Target: a DUF924 domain-containing protein from Alphaproteobacteria, with the sequence MDPTAYTPEMVLDFWFPDTGHETSVETHGAWIDERMRGGMDAAIIERFGDLTLAGARGLLDHWAETPRGRLALVIVLDQFPRSLWRDTPMAYGQDIKAARLSLEAIETGEADTLPPWESFFYSVSVYHCEGPQHLKRLEDLVAFNERLIALYPEALSDFTEGFRRQTAWGREIIRAYGRHPHRNAILGRTSTPEEEVYIAKGEFPHTSKPDAEDAED

Starting design, a minibinder: MELKLFLKYIKEQQLYRKYLIQAKKKASEEEVEEVEDMAENIELDDEEDIIKGYKKVIEKLKKLI

Predicted complex (target, then binder):
Amino acid sequence: MDPTAYTPEMVLDFWFPDTGHETSVETHGAWIDERMRGGMDAAIIERFGDLTLAGARGLLDHWAETPRGRLALVIVLDQFPRSLWRDTPMAYGQDIKAARLSLEAIETGEADTLPPWESFFYSVSVYHCEGPQHLKRLEDLVAFNERLIALYPEALSDFTEGFRRQTAWGREIIRAYGRHPHRNAILGRTSTPEEEVYIAKGEFPHTSKPDAEDAED
Amino acid sequence: MELKLFLKYIKEQQLYRKYLIQAKKKASEEEVEEVEDMAENIELDDEEDIIKGYKKVIEKLKKLI
């Protein structure tokens, strides 16, 4: 396992290919769905398994010394574990570190220097992270999300309206339950009766149609 | 981070929730709110530090039970 075989640019070129995905709602929606619904799983397993393990072991922290390296590291810590270890506790095992890196980028203004579809993943990583002050973090994140939305082309307004709606729904889930209840079975957590009703509906924030049971975040 | 440490972190959160429910049955609303404020003020640090924070909160809850 040689982490020096990888660069931040390899991760960013993989996750953010220069395909013009941002030019229409249809192409941007397909790009997001592929990443958020497991469409990248096979490629991540084939190509980035060793890198994901290196990230989990804390061997990539120097990537965060630059804005490009920080974004790449957040992808490796937040997104790649969900693909490599889908439906296991390890899918979530790096969430705290990814959220801390993302919050720093937001707080220093570094996140405002990136294309909004890149810094979108800072918002996602903060949302993913269960733990102390989760609701407060999501409430504070509203201002950042609105800055991201303002940077999107008007052609993507249907996407940004969906993003606003999904983050508002996600805040309400955390306000109600203090965690992501759909993770309870995976994490060996006992659900409350209220959480059982919510889980049985099968619809969770940031799921996209048509296959909600494949969405883990 | 190691799977073992992550699972320990998850278990400490669950233990906090269990003791909080028990303390609400036995302690005053003011005593419980003080402990809930402690938990809300745990910093989002490394899992080891968060676990230490939850352990302190749990020890206070145990004294209320």

All structures and binding effects described here were predicted by computation, not measured in a laboratory.

## F6→Y + Q14→K

Both changes lay in the binder's first helix, where F6 rested against the target's P89, Y92, G93 and L187, and Q14 against R189. The variant's predicted interaction gained strength over the starting design, and it became the current lead.

Y6 kept the ring contacts except L187, while binder I10 lost R189. K14 stayed against R189 and added a hydrogen bond to the backbone of G188. That bond may have helped, but neither change was tested alone.

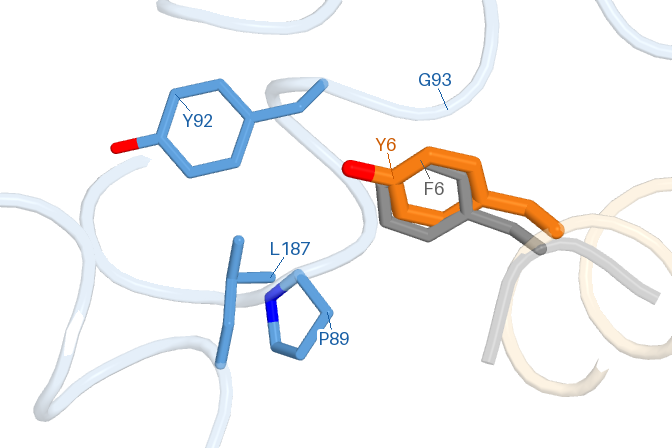
F6→Y beside P89, Y92, G93 and L187, with the old side chain gray, the new one orange and the target's residues blue. Only one of the repeated predictions is pictured each time, with dashes for its possible hydrogen bonds; a bond that most other predictions lack is treated as absent in the text.

## R17→L + I42→Q

Binder R17, in the first helix, hydrogen-bonded to the backbone of target Y177 and lay against the like-charged R179. I42, in a binder loop, touched target P132. Together the changes pushed predicted binding sharply downward.

The variant could not be placed reliably on the target, so its contacts were unknown. Leucine could not make the arginine's hydrogen bond, and glutamine put a polar group beside a proline ring. Either or both may have mattered.

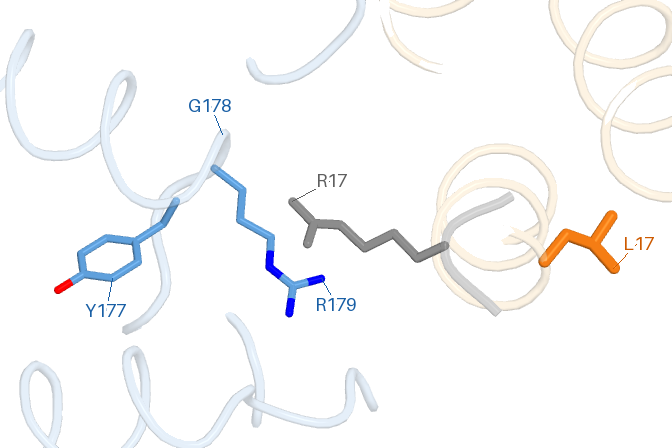
R17→L near target Y177, G178 and R179, with the variant laid onto the earlier design's pose.

## R17→W

This variant changed only R17, the arginine beside target Y177 and R179. The predicted outcome was a gain in binding, and W17 was carried forward.

The tryptophan lay against G178 and R179. It probably helped by removing charge repulsion while offering a broad ring to the glycine backbone and the arginine. Binder Y6 also gained contact with M90 and a hydrogen bond to the P89 backbone. The gain came despite lost hydrogen bonds to the backbones of target Y177, E130 and G188.

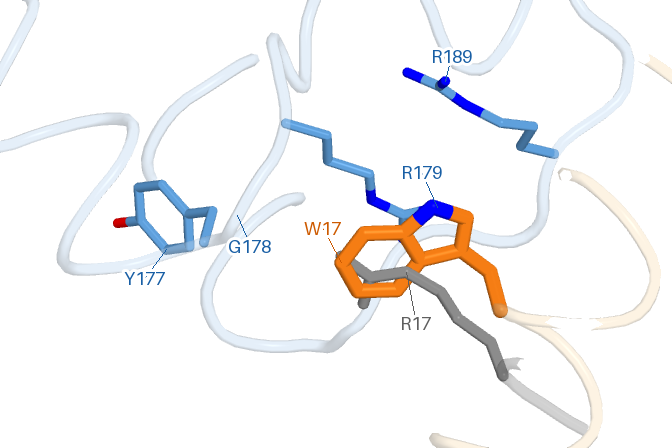
R17→W with target Y177, G178, R179 and R189.

## E47→Y

E47, in the binder's third helix, only grazed target I96. For the tyrosine variant, the prediction was a loss of affinity against the current lead.

Y47 leaned on I96 and hydrogen-bonded to the G93 backbone, but binder M1 lost its backbone hydrogen bond to Q94 and found one to A56. The ring may have crowded the binder's N-terminus. The change also removed a negative charge near target R100.

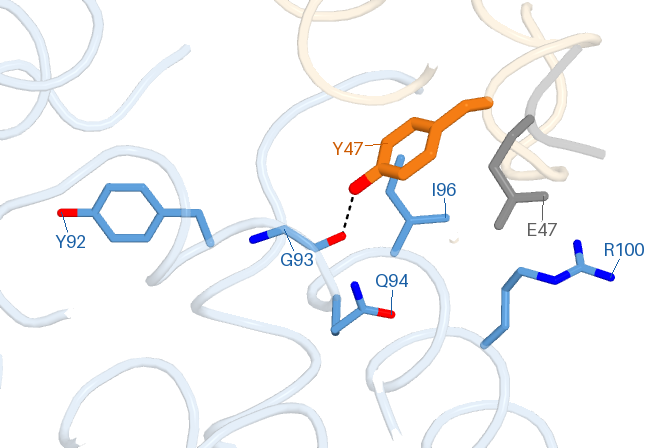
E47→Y with target Y92, G93, Q94, I96 and R100.

## Q22→E + D45→E

Binder Q22, in the first helix, had no lasting contact with the target, while the loop residue D45 hydrogen-bonded to target R100 through its backbone. Relative to the current lead, predicted affinity was neither raised nor lowered, and the changes were not kept.

E22 stayed clear of the target and E45 kept the bond to R100. A backbone bond would be expected to tolerate a slightly longer side chain.

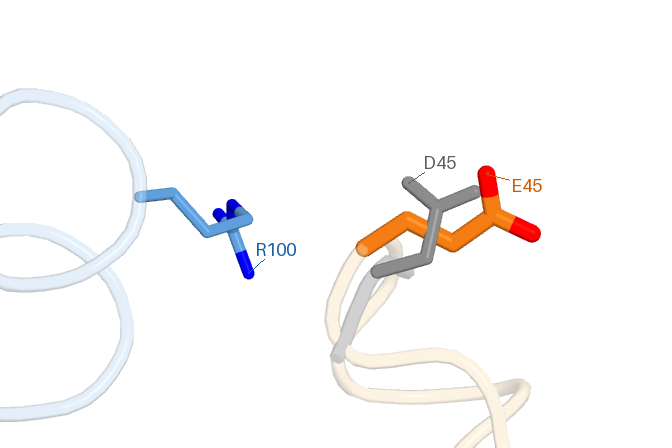
D45→E beside target R100.

## Y54→V

Y54 reached from the binder's third helix to target P132. With valine there, predicted binding came out weaker than for the current lead.

V54 made no steady contact with the target. Aromatic rings sit well against proline, and the short, branched valine probably could not span the gap.

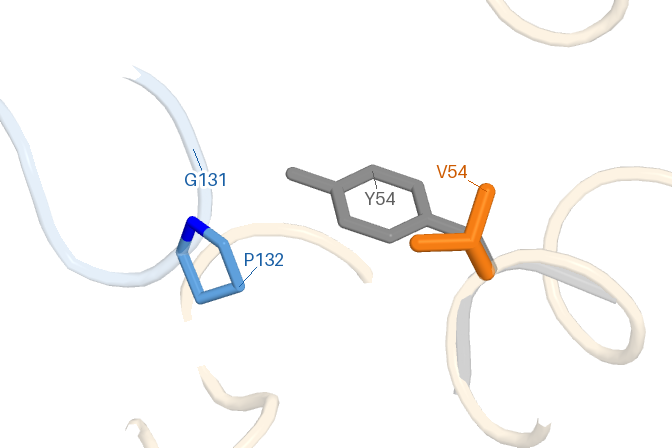
Y54→V near target G131 and P132.

## E47→Y + I50→L

Both positions were in the binder's third helix, where E47 brushed target I96 and I50 touched I96 and P132. This variant's modelled interaction lost strength against the current lead.

Y47 again reached G93 and I96, and binder M1 again lost its bond to Q94. L50 kept only P132, and binder Y9 also came away from I96. Since Y47 had been unfavorable alone, the result did not establish whether leucine carried a cost of its own.

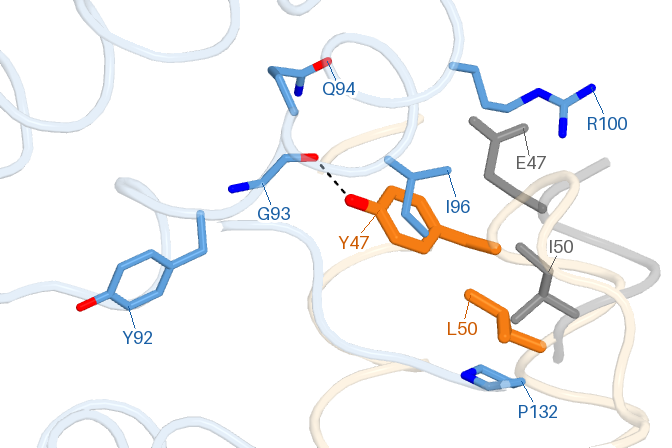
E47→Y + I50→L with target Y92, G93, Q94, I96, R100 and P132.

## A39→Y

A39, in the binder's second helix, had no regular contact with the target. Tyrosine pushed predicted binding upward, and this variant became the current lead.

Y39 settled against target G131 and P132. Glycine leaves its backbone exposed and proline offers a nonpolar ring, so the tyrosine probably covered a surface that alanine had been too small to reach. Binder E40 also gained contact with P132, and binder Q13 a hydrogen bond to R189.

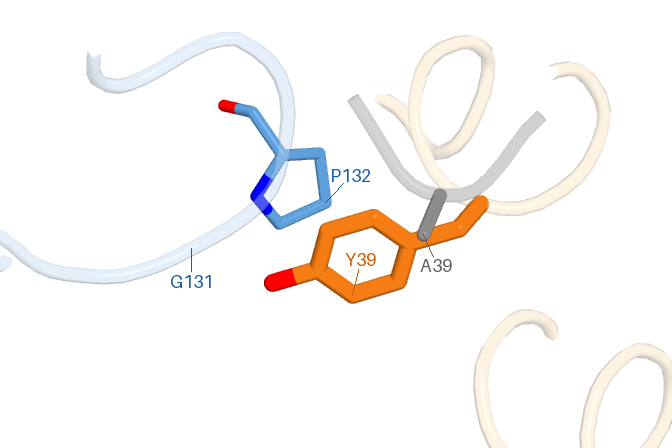
A39→Y beside target G131 and P132.

## I21→W

I21, in the binder's first helix, rested on target T192. The predicted outcome of tryptophan was no real change in binding, so the lead kept isoleucine.

W21 spread over T190, T192 and P193. This stretch of the target may have been too exposed for the wider contact to count for much.

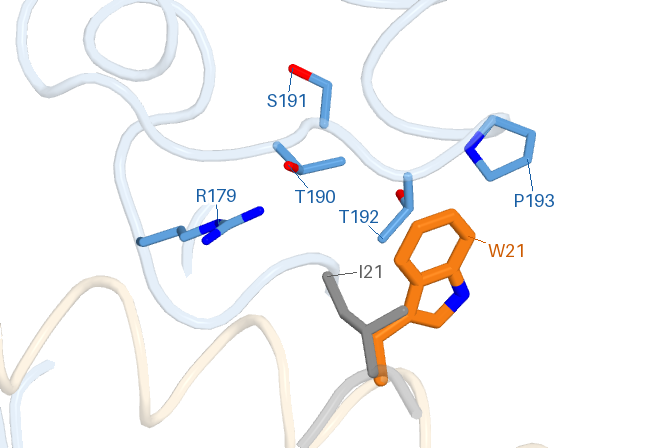
I21→W with target R179 and T190 through P193.

## K18→D

K18, also in the first helix, made no sustained contact with the target. The prediction for aspartate was no change in affinity, and it was not adopted.

D18 hydrogen-bonded to both the backbone and the side chain of target T190. Such bonds may only have replaced those that both partners otherwise made with water.

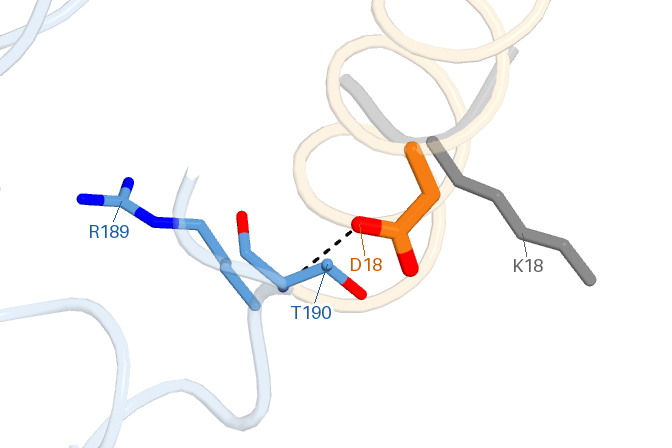
K18→D near target R189 and T190.

## E40→W

E40, in the binder's second helix, touched target P132 and formed hydrogen bonds with Q133 that involved the backbone of each residue. With tryptophan, predicted affinity fell far below that of the current lead.

W40 touched P132, Q133, H134, L135 and G178, with backbone-to-backbone bonding to Q133, while binder L44 moved from P132 to R137. The longer contact list did not explain the loss. Possibly the bulky ring strained the fit, or an acidic side chain suited this spot beside the target's backbone.

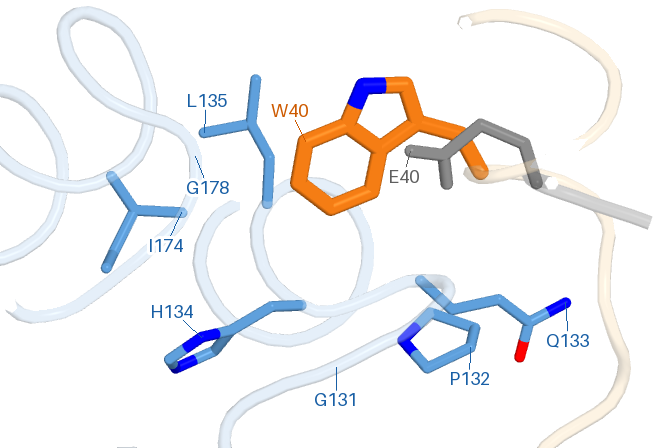
E40→W with target G131 through L135, I174 and G178.

## D45→E

Binder D45, whose backbone bonded to target R100, was now changed on its own. With glutamate, predicted binding came out about equal to the current lead's, and aspartate stayed.

E45 preserved both the bond and the charge, which suggested that the length of the acid mattered little here.

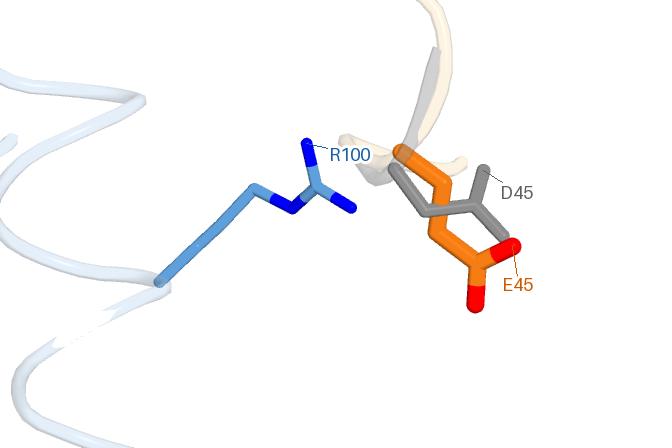
D45→E next to target R100.

## D46→E

The neighboring loop residue, D46, had no stable contact with the target. The glutamate variant's predicted interaction kept the strength of the current lead, and the change was set aside.

E46 did not engage the target either, as might be expected of a conservative swap away from the contact surface.

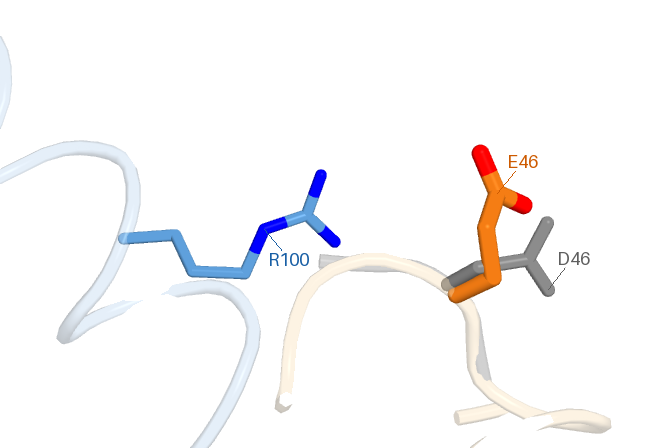
D46→E in the vicinity of target R100.

## L3→A + Y54→E

Binder L3, in the first helix, lay against target M90, and Y54 against P132. The pair pushed predicted binding downward.

A3 and E54 each kept only a faint contact with the same partner, and binder L44 also left P132. Thinner nonpolar contact was the likely cause. The result agreed with Y54→V, although the shares of the two changes could not be separated.

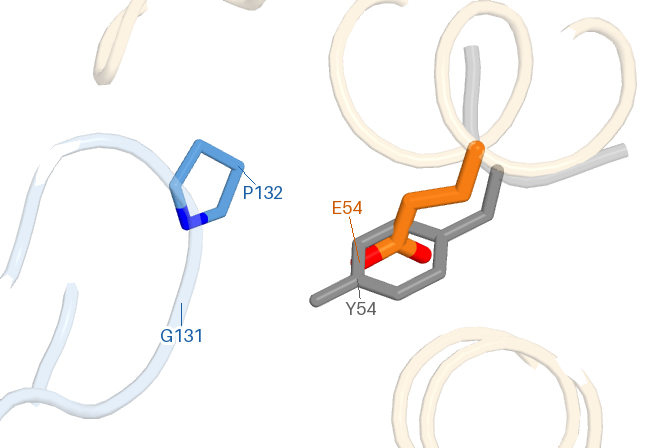
Y54→E near target G131 and P132.

## I21→Y + A27→L

Binder I21 touched target T192, while A27, in a loop, had no persistent target contact. The predicted outcome was essentially unchanged binding, and neither change was retained.

Y21 reached T192 and P193, and L27 remained out of contact. As with tryptophan, a ring at position 21 appeared to add contact without adding benefit.

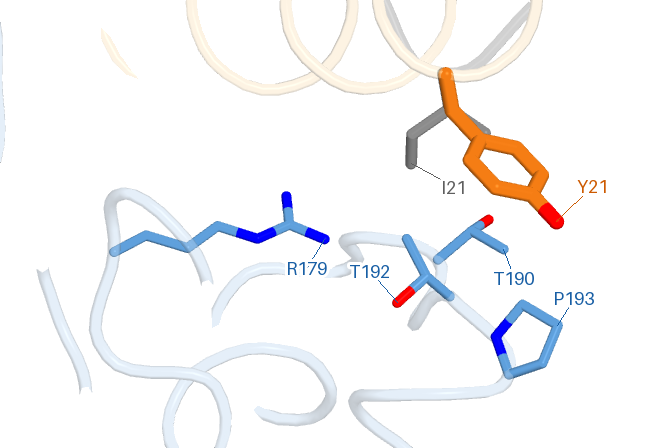
I21→Y with target R179, T190, T192 and P193.

## E2→M

E2, in the binder's N-terminal loop, lightly touched target A56 and R57. For methionine, the prediction was no change in affinity, so E2 remained.

M2 lay against R57. Its nonpolar contact may have offset the loss of a negative charge near the arginine, or the position may simply have contributed little.

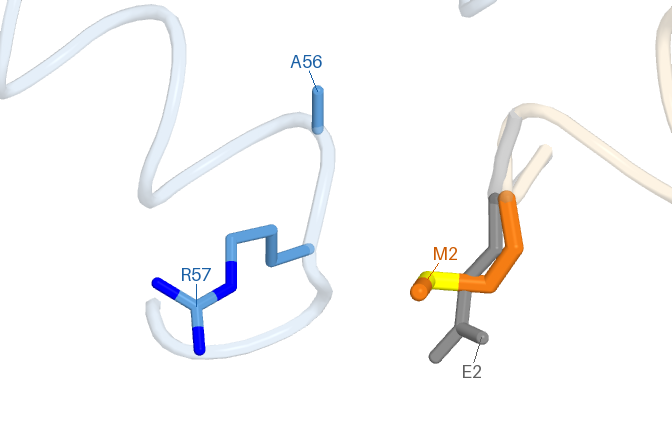
E2→M beside target A56 and R57.

## Q13→N + E40→D

Binder Q13, in the first helix, hydrogen-bonded to target E130 and R189, while E40 touched P132 and bonded to Q133. Shortening both side chains neither raised nor lowered predicted affinity, and the current lead stood.

N13 kept R189 but lost E130. D40 lost P132 but kept the bonds to Q133, and the backbone of binder I42 gained one there too. Preserving polar character at both positions was apparently enough.

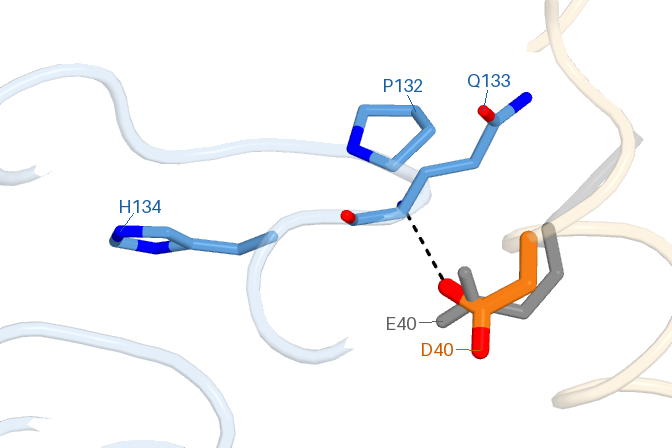
E40→D with target P132, Q133 and H134.

## L44→E

L44, in the loop between the binder's second and third helices, rested against target P132. With glutamate, predicted binding came out weaker than for the current lead.

E44 touched P132 and Q133, hydrogen-bonded to the Q133 backbone and formed a salt bridge with R137. However, binder Y39 lost G131, and E40 lost P132 and its own backbone's bond to Q133. The salt bridge probably did not repay the cost of bringing a charge into this nonpolar cluster and disturbing its neighbors.

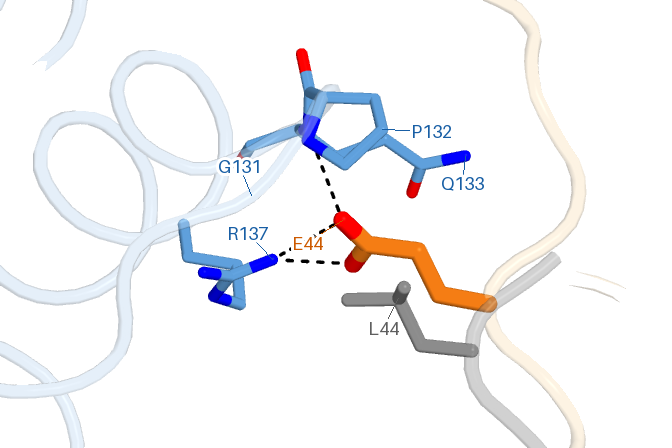
L44→E with target G131, P132, Q133 and R137.

## The final design

The best design overall carried F6→Y + Q14→K + R17→W + A39→Y. It was predicted to bind far better than the starting design, with a confidently modelled interface.

Final sequence: MELKLYLKYIKEQKLYWKYLIQAKKKASEEEVEEVEDMYENIELDDEEDIIKGYKKVIEKLKKLI

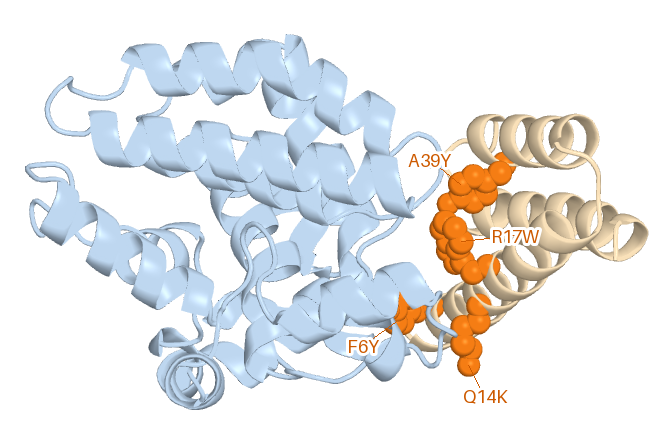
The whole final complex, with the target pale blue, the binder pale orange and the side chains that differ from the start as orange spheres.

## What the target wants

The predictions favored aromatic rings laid against the target's glycine and proline surfaces. The clearest cases were binder W17 against G178 and R179, and binder Y39 and Y54 around P132, each supported by a single-change variant. Binder I42 and L44 completed the nonpolar cluster at P132, where leucine was preferred to glutamate at 44.

A second patch, at target P89, M90, Y92, G93 and I96, held the binder's L3, Y6, Y9 and I50. Aromatic or aliphatic side chains appeared to suit it, though their individual contributions were not isolated. Y6 and K14, the latter beside G188 and R189, were supported only as a pair.

Polar contacts linked binder M1 to G93 and Q94, Q13 to E130 and R189, E40 to Q133, and D45 to R100. The predictions were compatible with either acid at 40 and 45, and either amide at 13. The changes tried at binder positions 2, 18, 21, 22, 27 and 46 made little difference.

The predictions argued against tryptophan at 40, tyrosine at 47, an acid at 44, giving up the ring at 54, and the combination R17→L + I42→Q. Extra contacts alone were a poor guide, since several variants made new ones with no predicted benefit, or with a loss.